# Mutating a nanobody against a thioredoxin-like protein

The target was the thioredoxin-like negative regulator of GroEL from *Pseudoteredinibacter isoporae*, or possibly one domain of it.

Target sequence: MSNRLIELSKSGHTSNPPLLLLWFSAQWCGPCRTMIPVFNQAQDSYAEVMNIIKVDVDQEQQLVSEFGIRAVPSFVLVGPNGVVDSRSGLAGYEELSQWFDHHLATFQN

Starting nanobody sequence: QVQLVESGGGLVQPGGSLRLSCAASGFTLSDYDMGWFRQDPGKEREFVAALNEPGDDTAYADSVKGRFTISRDNAKNTLYLQMNNPKPEDTAVYYCARFNDDMVILPSGGGDYWGQGTQVTVSS

Folding the sequences together gives this model.
Amino acid sequence: MSNRLIELSKSGHTSNPPLLLLWFSAQWCGPCRTMIPVFNQAQDSYAEVMNIIKVDVDQEQQLVSEFGIRAVPSFVLVGPNGVVDSRSGLAGYEELSQWFDHHLATFQN
Amino acid sequence: QVQLVESGGGLVQPGGSLRLSCAASGFTLSDYDMGWFRQDPGKEREFVAALNEPGDDTAYADSVKGRFTISRDNAKNTLYLQMNNPKPEDTAVYYCARFNDDMVILPSGGGDYWGQGTQVTVSS
Repeated sequence: MSNRLIELSKSGHTSNPPLLLLWFSAQWCGPCRTMIPVFNQAQDSYAEVMNIIKVDVDQEQQLVSEFGIRAVPSFVLVGPNGVVDSRSGLAGYEELSQWFDHHLATFQN
Repeated sequence: QVQLVESGGGLVQPGGSLRLSCAASGFTLSDYDMGWFRQDPGKEREFVAALNEPGDDTAYADSVKGRFTISRDNAKNTLYLQMNNPKPEDTAVYYCARFNDDMVILPSGGGDYWGQGTQVTVSS
């Protein structure tokens, strides 16, 4: 893990949840804006088990390169042992919650 | 058949103004989110400005806010970038781009639909 990723894993919360979601986004990205309500809902629902961090691709070019991000929105799920999964493109809450729940169940084992 | 052709670049003095054009063919420009990017030699392309499909929302890089304005003329199927008070650091090749509906390809990820670019040089 890069030092920048370690910094991000600690930001935004006082606890240290088992999962970190990196949401790669840009201010000029229409689909990214559409997803803001979805991510607010996810933050509310998953606060105890997941830290959701918005990564601005214009400000975090090193992270974009590190994770090979080629499009926005993109999502990288990071667990204690590194990257768990990734996906790209517009998604609804139900789709994302199923994806989160799948990996949360795997993480507890 | 989709084409984007940028024009209007050239040499400009600091504090002057320049308007770039991006003529679209093969599609209706007002059906898509559109944007401008720029690239210095040896560097990655960087975001400059974007205009959403309805035409009622814009976004700008911090470095150009208050100086550059994105707009379009639907009758001419043309996107514009008005560059006021340019600075030497604005020197670059400028590209227009058409964005996808469900995700937007980063400049480093290869373009969906990008023009060939127009050079802007701001004298020091």

The target site comprised loop residues Gln27 to Cys29, Val57, Asp58, Ile69 to Pro73, Gly89 and Leu90, helical residues Gly30, Pro31, Arg33 and Val64, and Ser88 on a strand.

All structures and binding effects here were predicted by computer, not measured in a laboratory. Residues are numbered sequentially along each chain, without an antibody numbering scheme. Every mutation was in the binder, and each variant was compared with its parent, the best design up to that point.

## 1. Leu29 to Ile

Leu29, in CDR1, had no assignable contacts because the starting nanobody could not be placed reliably on the target. Changing it to Ile did little to predicted affinity. The placement stayed uncertain after this conservative swap, and the parent was kept.

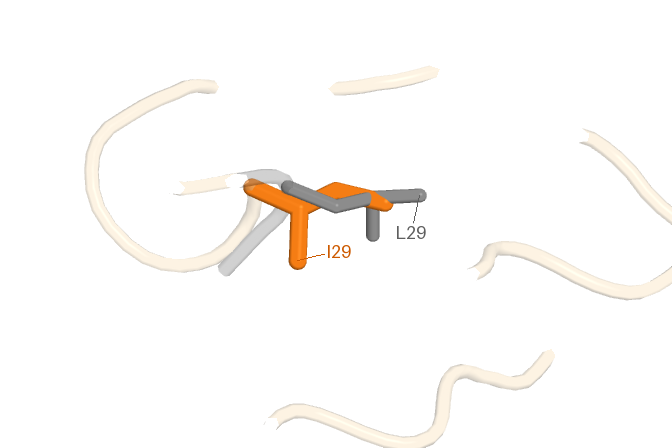
Leu29 to Ile, with no target residue near enough to draw; close-ups show old side chains in gray, new ones in orange and target residues in blue. Here and below, any dashes link polar atoms that lie close in one sampled model; the text goes by what most predictions agree on, which may be fewer bonds.

## 2. Asp102 to Gly, Val104 to Phe, Leu106 to Asp

These CDR3 residues likewise had no established partners. Together, the mutations were expected to lower affinity and were dropped. No dependable binding geometry emerged, so contacts could not explain the decline.

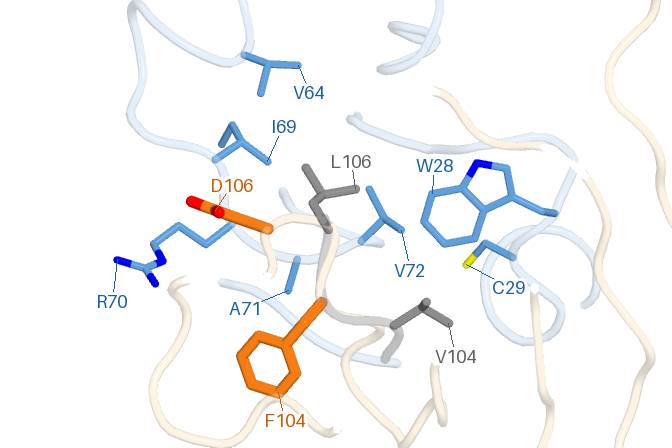
Leu106 to Asp and Val104 to Phe, with target Trp28, Cys29 and Ile69 to Val72.

## 3. Asn52 to Phe, Pro54 to Ile, Asp101 to Pro

Asn52 and Pro54 lay in CDR2 and Asp101 in CDR3, all without known contacts. Introducing the three mutations raised predicted affinity greatly, and this variant became the parent.

The nanobody now had a defined pose. Phe52 rested against target Trp28, Gly30 and Arg33, Pro101 grazed target Pro31, and Ile54 made no consistent contact. An aromatic ring plausibly suited the exposed tryptophan better than a small polar amide, and proline may have stiffened CDR3, but no mutation could be credited separately.

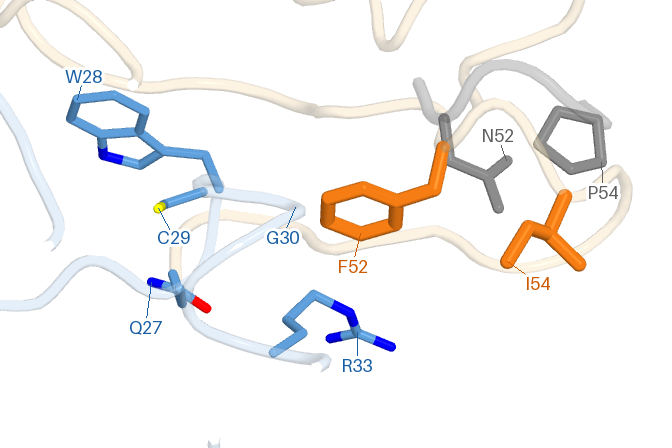
Asn52 to Phe and Pro54 to Ile, with target Gln27 to Gly30 and Arg33.

## 4. Asp102 to Gly, Met103 to Asp, Val104 to Gly

In CDR3, Asp102 and Val104 formed backbone hydrogen bonds with the backbones of target Leu90 and Val72, respectively. Val104 also packed against target Trp28, Cys29 and Pro31, and Met103 against target Ala71, Ser88 and Gly89. The mutated interface was predicted to be worse than the parent's, which was retained.

Gly102 and Asp103 only brushed target Pro31, while binder Tyr60 gained a hydrogen bond to target Gln27. Gly104 kept its backbone bond but lost the packing. Less nonpolar contact and a looser loop probably both contributed.

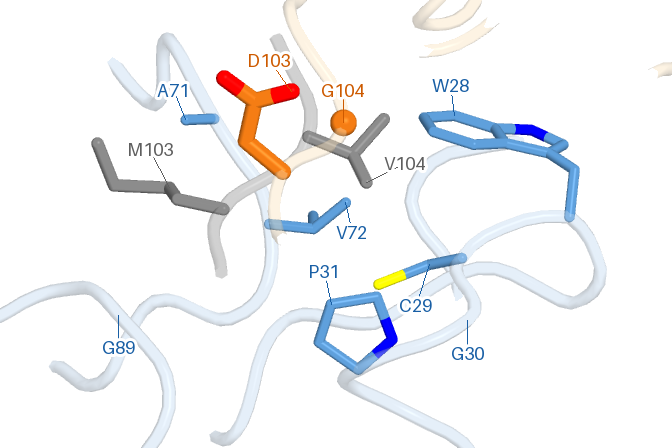
Val104 to Gly and Met103 to Asp, with target Trp28 to Pro31, Ala71, Val72 and Gly89.

## 5. Pro107 to Leu

Pro107, in CDR3, lay against target Trp28. I'd call its mutation to Leu a large loss for predicted binding, and it was discarded. Leu107 made only glancing contact with target Arg70. Proline's ring restricts the backbone, so it may have held the loop in a shape that leucine could not maintain.

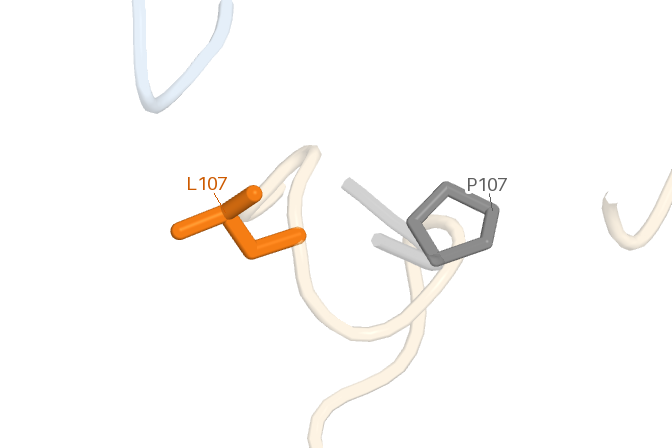
Pro107 to Leu, with the old binder laid onto the new pose and no target residue near enough to draw.

## 6. Phe52 to Leu, Phe99 to Leu, Leu106 to Ile

Phe52 contacted target Trp28, Gly30 and Arg33, and Phe99 in CDR3 also met Trp28. Leu106 nestled among target Trp28, Val57 and Ile69 to Val72, with a backbone-to-backbone hydrogen bond to Arg70. These mutations cut predicted affinity sharply and were not kept.

Leu52 and Ile106 lost target Trp28, Leu99 scarcely reached it, and Ile106 also lost target Ile69. Binder Pro107 came off Trp28, and binder Phe47 off target Gln27. All the replacements were hydrophobic, suggesting that size and shape mattered around the tryptophan.

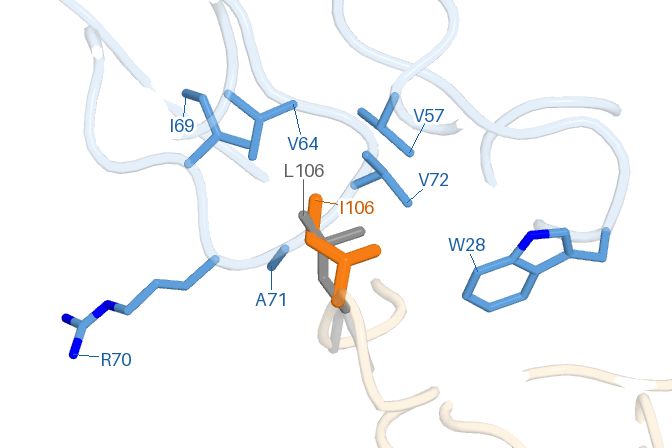
Leu106 to Ile, with target Trp28, Val57, Val64 and Ile69 to Val72.

## 7. Asp33 to Glu, Phe52 to Trp, Pro101 to Trp

Asp33 in CDR1 lightly touched target Gly30 and Pro31, Pro101 grazed Pro31, and Phe52 lay on target Trp28, Gly30 and Arg33. Mutating all three was expected to lower affinity substantially, so the parent stood. The complex no longer had a reliable pose. Each replacement was larger, making crowding a possible cause.

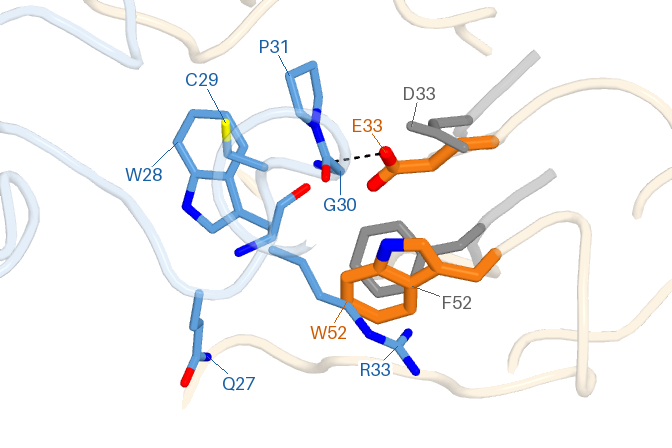
Phe52 to Trp and Asp33 to Glu, with target Gln27 to Pro31 and Arg33.

## 8. Met103 to Asp

Met103 packed against target Ala71, Ser88 and Gly89. Introducing Asp left predicted affinity about the same, and the parent was kept. Asp103 lightly touched those residues, along with target Pro31, Val72 and Pro73. Methionine's packing thus seemed dispensable, which pointed to the glycine mutations, or the combination, as the trouble in variant 4.

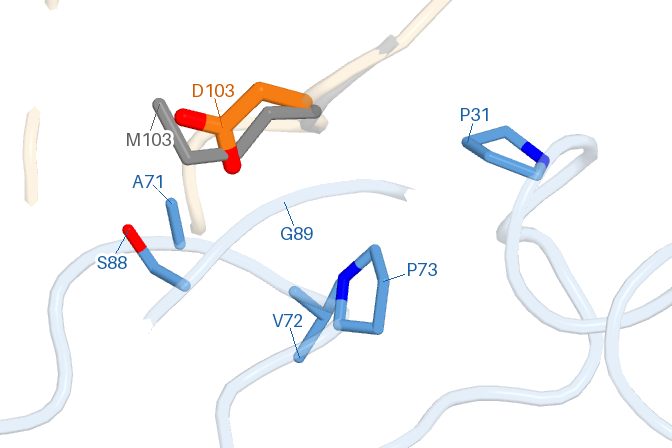
Met103 to Asp, with target Pro31, Ala71 to Pro73, Ser88 and Gly89.

## 9. Ala50 to Leu, Met103 to Leu, Leu106 to Asp

Ala50 in CDR2 touched target Trp28, Met103 lay on target Ala71, Ser88 and Gly89, and Leu106 sat between target Trp28, Val57 and Ile69 to Val72. The predicted interface was far worse than the parent's, and the mutations were dropped. No trustworthy pose remained. Leu50 might have crowded the tryptophan, and Asp106 would have brought charge into nonpolar surroundings, but these effects could not be separated.

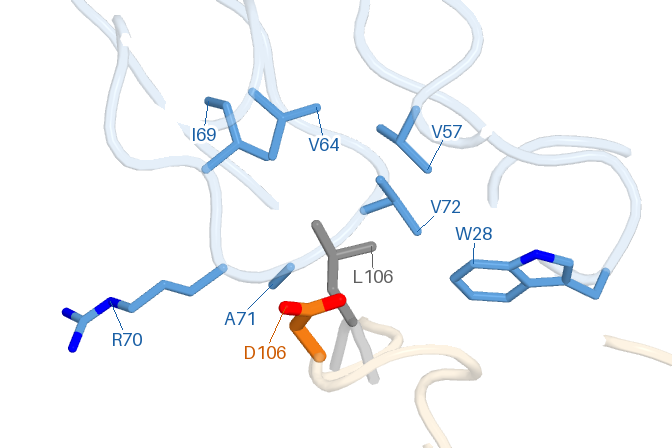
Leu106 to Asp, with target Trp28, Val57, Val64 and Ile69 to Val72.

## 10. Asp112 to Gly

Asp112, late in CDR3, had no persistent contact with the target. I'd call its mutation to Gly a gain for predicted binding, and it joined the mutations of variant 3 in the new parent. Gly112 made no stable contact either, so contacts did not explain the gain. Removing a charge or freeing the backbone may have helped the loop settle.

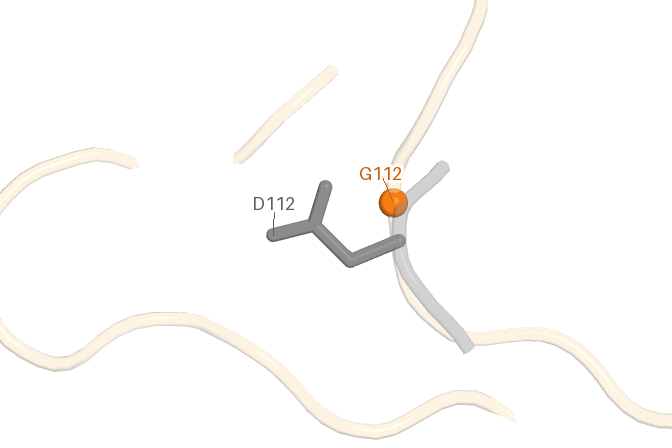
Asp112 to Gly, with no target residue near enough to draw.

## 11. Met103 to Asp, Val104 to Gly, Pro107 to Leu

Met103 met target Ala71, Ser88 and Gly89. Val104 packed against target Trp28, Cys29 and Pro31 and bonded to Val72, while Pro107 lay on Trp28. Together, the mutations lowered predicted affinity greatly and were set aside.

Asp103 lost regular contact, Gly104 only skimmed target Ala71 and Val72, and binder Asp102 lost its bond to target Leu90. Binder Ile105 took over the bond to Val72. Leu107 took Leu106's role, packing against target Trp28, Val57 and Ile69 and bonding to Arg70. The loop appeared to have slipped by one residue into a poorer fit.

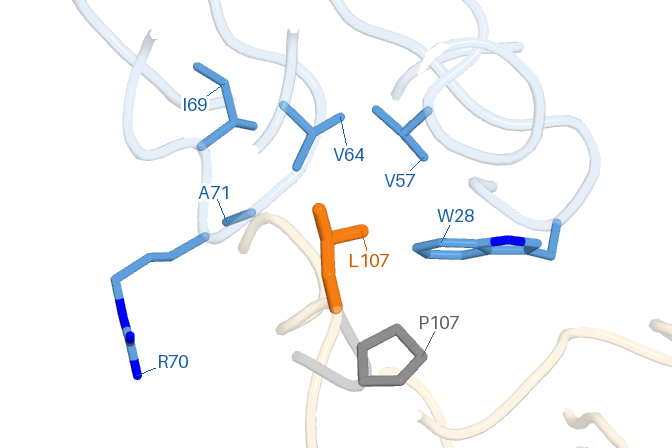
Pro107 to Leu, with target Trp28, Val57, Val64 and Ile69 to Ala71.

## 12. Leu106 to Asp

Leu106 lay among target Trp28, Val57 and Ile69 to Val72, bonded to the backbone of Arg70. Asp at this position was expected to weaken binding severely and was not adopted.

Asp106 held no lasting contact, and the pose shifted. Binder Met103 moved from target Ala71 and Ser88 to Trp28 and Cys29, and binder Asp102 lost its bond to target Leu90. Burying a carboxylate is costly, so this single mutation suggested that the pocket needed a nonpolar occupant.

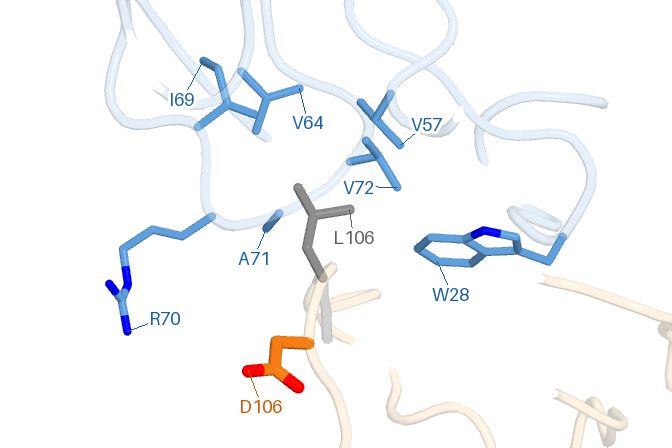
Leu106 to Asp, with target Trp28, Val57, Val64 and Ile69 to Val72.

## 13. Pro107 to Leu

Pro107 still rested on target Trp28 in the parent carrying Gly112. Introducing Leu reduced predicted affinity steeply, and proline stayed. Leu107 found no consistent partner. As in variant 5, loss of proline's backbone constraint was a plausible cause.

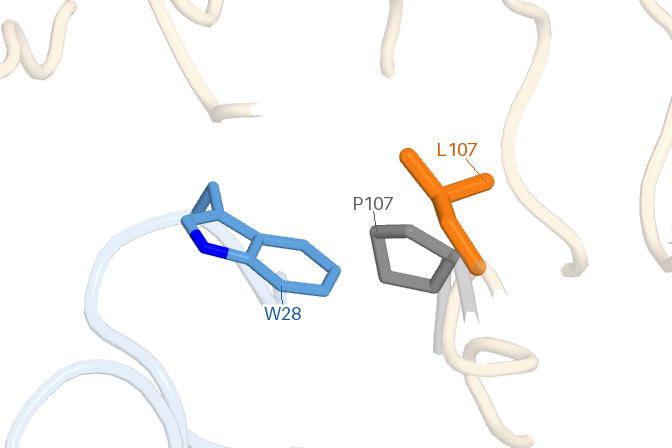
Pro107 to Leu, with target Trp28.

## 14. Met103 to Asp

Met103 contacted target Ala71, Ser88 and Gly89 in this parent too. The predicted interface with Asp was roughly equal to the parent's, so methionine remained. Asp103 brushed target Pro31, Ala71 to Pro73 and Gly89. The position was probably exposed enough to accommodate a charge.

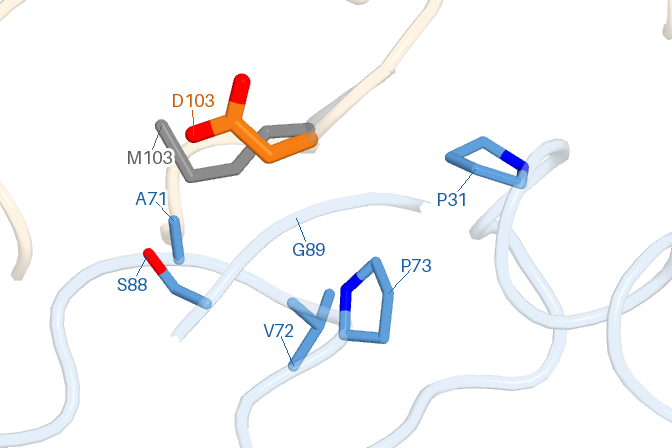
Met103 to Asp, with target Pro31, Ala71 to Pro73, Ser88 and Gly89.

## 15. Val104 to Gly, Leu106 to Asp, Pro107 to Leu

All three original residues packed against target Trp28, with Val104 and Leu106 also bonding to the backbones of target Val72 and Arg70, respectively. I'd call this combination a major setback for predicted binding, and the parent was retained.

Gly104 kept only its backbone bond, and Asp106 formed a salt bridge with target Arg70. Binder Leu107 and Ile105 met Trp28, and Leu107 bonded to Arg70, while binder Gly109 lost its bond there. The salt bridge apparently could not repay the lost nonpolar packing and altered loop.

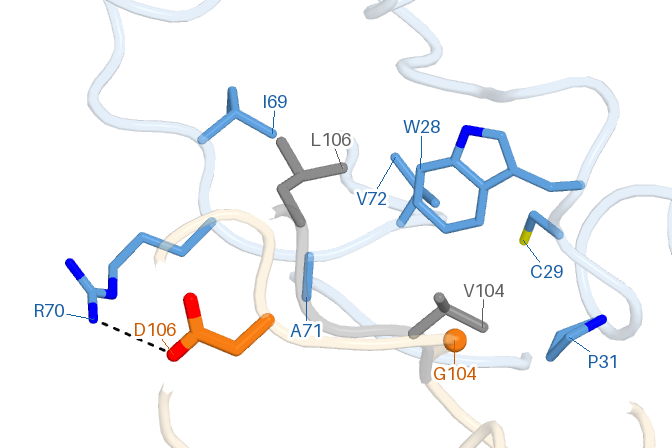
Leu106 to Asp and Val104 to Gly, with target Trp28, Cys29, Pro31 and Ile69 to Val72.

## 16. Met103 to Asp, Leu106 to Asp, Gly111 to Pro

Met103 lay on target Ala71, Ser88 and Gly89, Leu106 occupied the pocket beside target Trp28, and Gly111 in CDR3 had no regular partner. These mutations brought predicted affinity far down and were discarded.

Asp103 and Asp106 made only faint contacts, and Pro111 had no lasting ones. Binder Val104 lost target Trp28 and Cys29, and binder Asp102 lost target Leu90, although binder Ala59 and Tyr60 reached target Gln27. Given variant 12, Asp106 could have accounted for the drop, leaving Pro111's effect unknown.

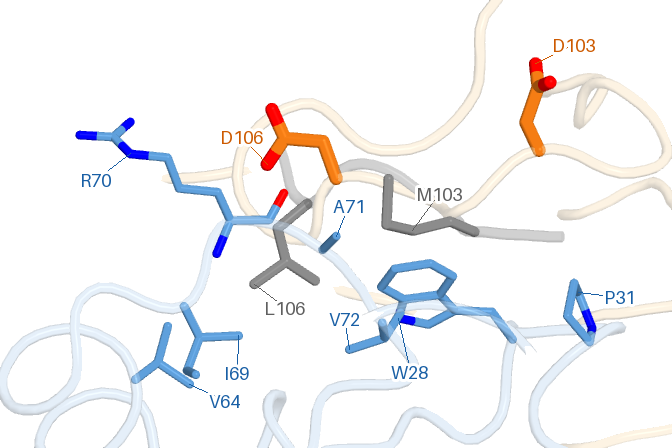
Leu106 to Asp and Met103 to Asp, with target Trp28, Pro31 and Ile69 to Val72.

## 17. Leu106 to Ser

Leu106 packed against target Trp28, Val57 and Ile69 to Val72 and bonded to the backbone of Arg70. Ser in its place was expected to lower affinity greatly and was not kept. Ser106 preserved the bond but packed only against Arg70, while binder Val104 gained packing with target Val72. Because serine is uncharged, losing leucine's nonpolar bulk seemed sufficient to do the damage.

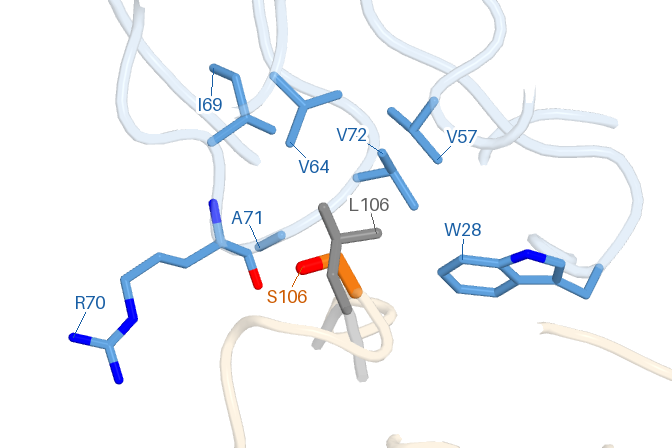
Leu106 to Ser, with target Trp28, Val57, Val64 and Ile69 to Val72.

## The final design and what the target favors

The best design was variant 10, carrying Asn52 to Phe, Pro54 to Ile, Asp101 to Pro and Asp112 to Gly. It was predicted to bind far better than the start, with moderate confidence in the modelled interface.

Final nanobody sequence: QVQLVESGGGLVQPGGSLRLSCAASGFTLSDYDMGWFRQDPGKEREFVAALFEIGDDTAYADSVKGRFTISRDNAKNTLYLQMNNPKPEDTAVYYCARFNPDMVILPSGGGGYWGQGTQVTVSS

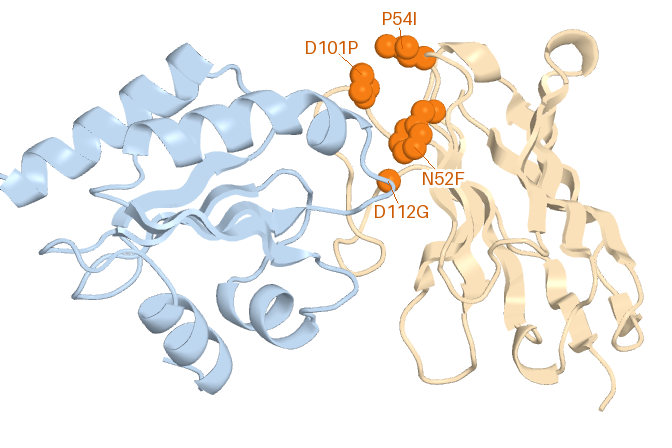
The final complex, with the target in pale blue, the binder in pale orange and side chains differing from the start as orange spheres.

The predictions favored enclosing target Trp28 with closely fitting nonpolar side chains: binder Phe37 and Phe47 from the framework, Ala50 and Phe52 from CDR2, and Phe99, Val104, Leu106 and Pro107 from CDR3. Around them, binder Asp102, Val104 and Leu106 paired with the backbones of target Leu90, Val72 and Arg70, respectively. Binder Gly109 added a hydrogen bond to target Arg70, and binder Asp57 a salt bridge to target Arg33.

Single mutations gave the clearest guidance. The predictions favored leucine at binder position 106, proline at 107 and glycine over aspartate at 112, while 103 accepted methionine or aspartate. Support for phenylalanine at 52 and 99 and valine at 104 came only from combined mutations. The predictions argued against a small polar or acidic residue at 106, against leucine at 107, and, more tentatively, against shrinking or enlarging the side chains around target Trp28.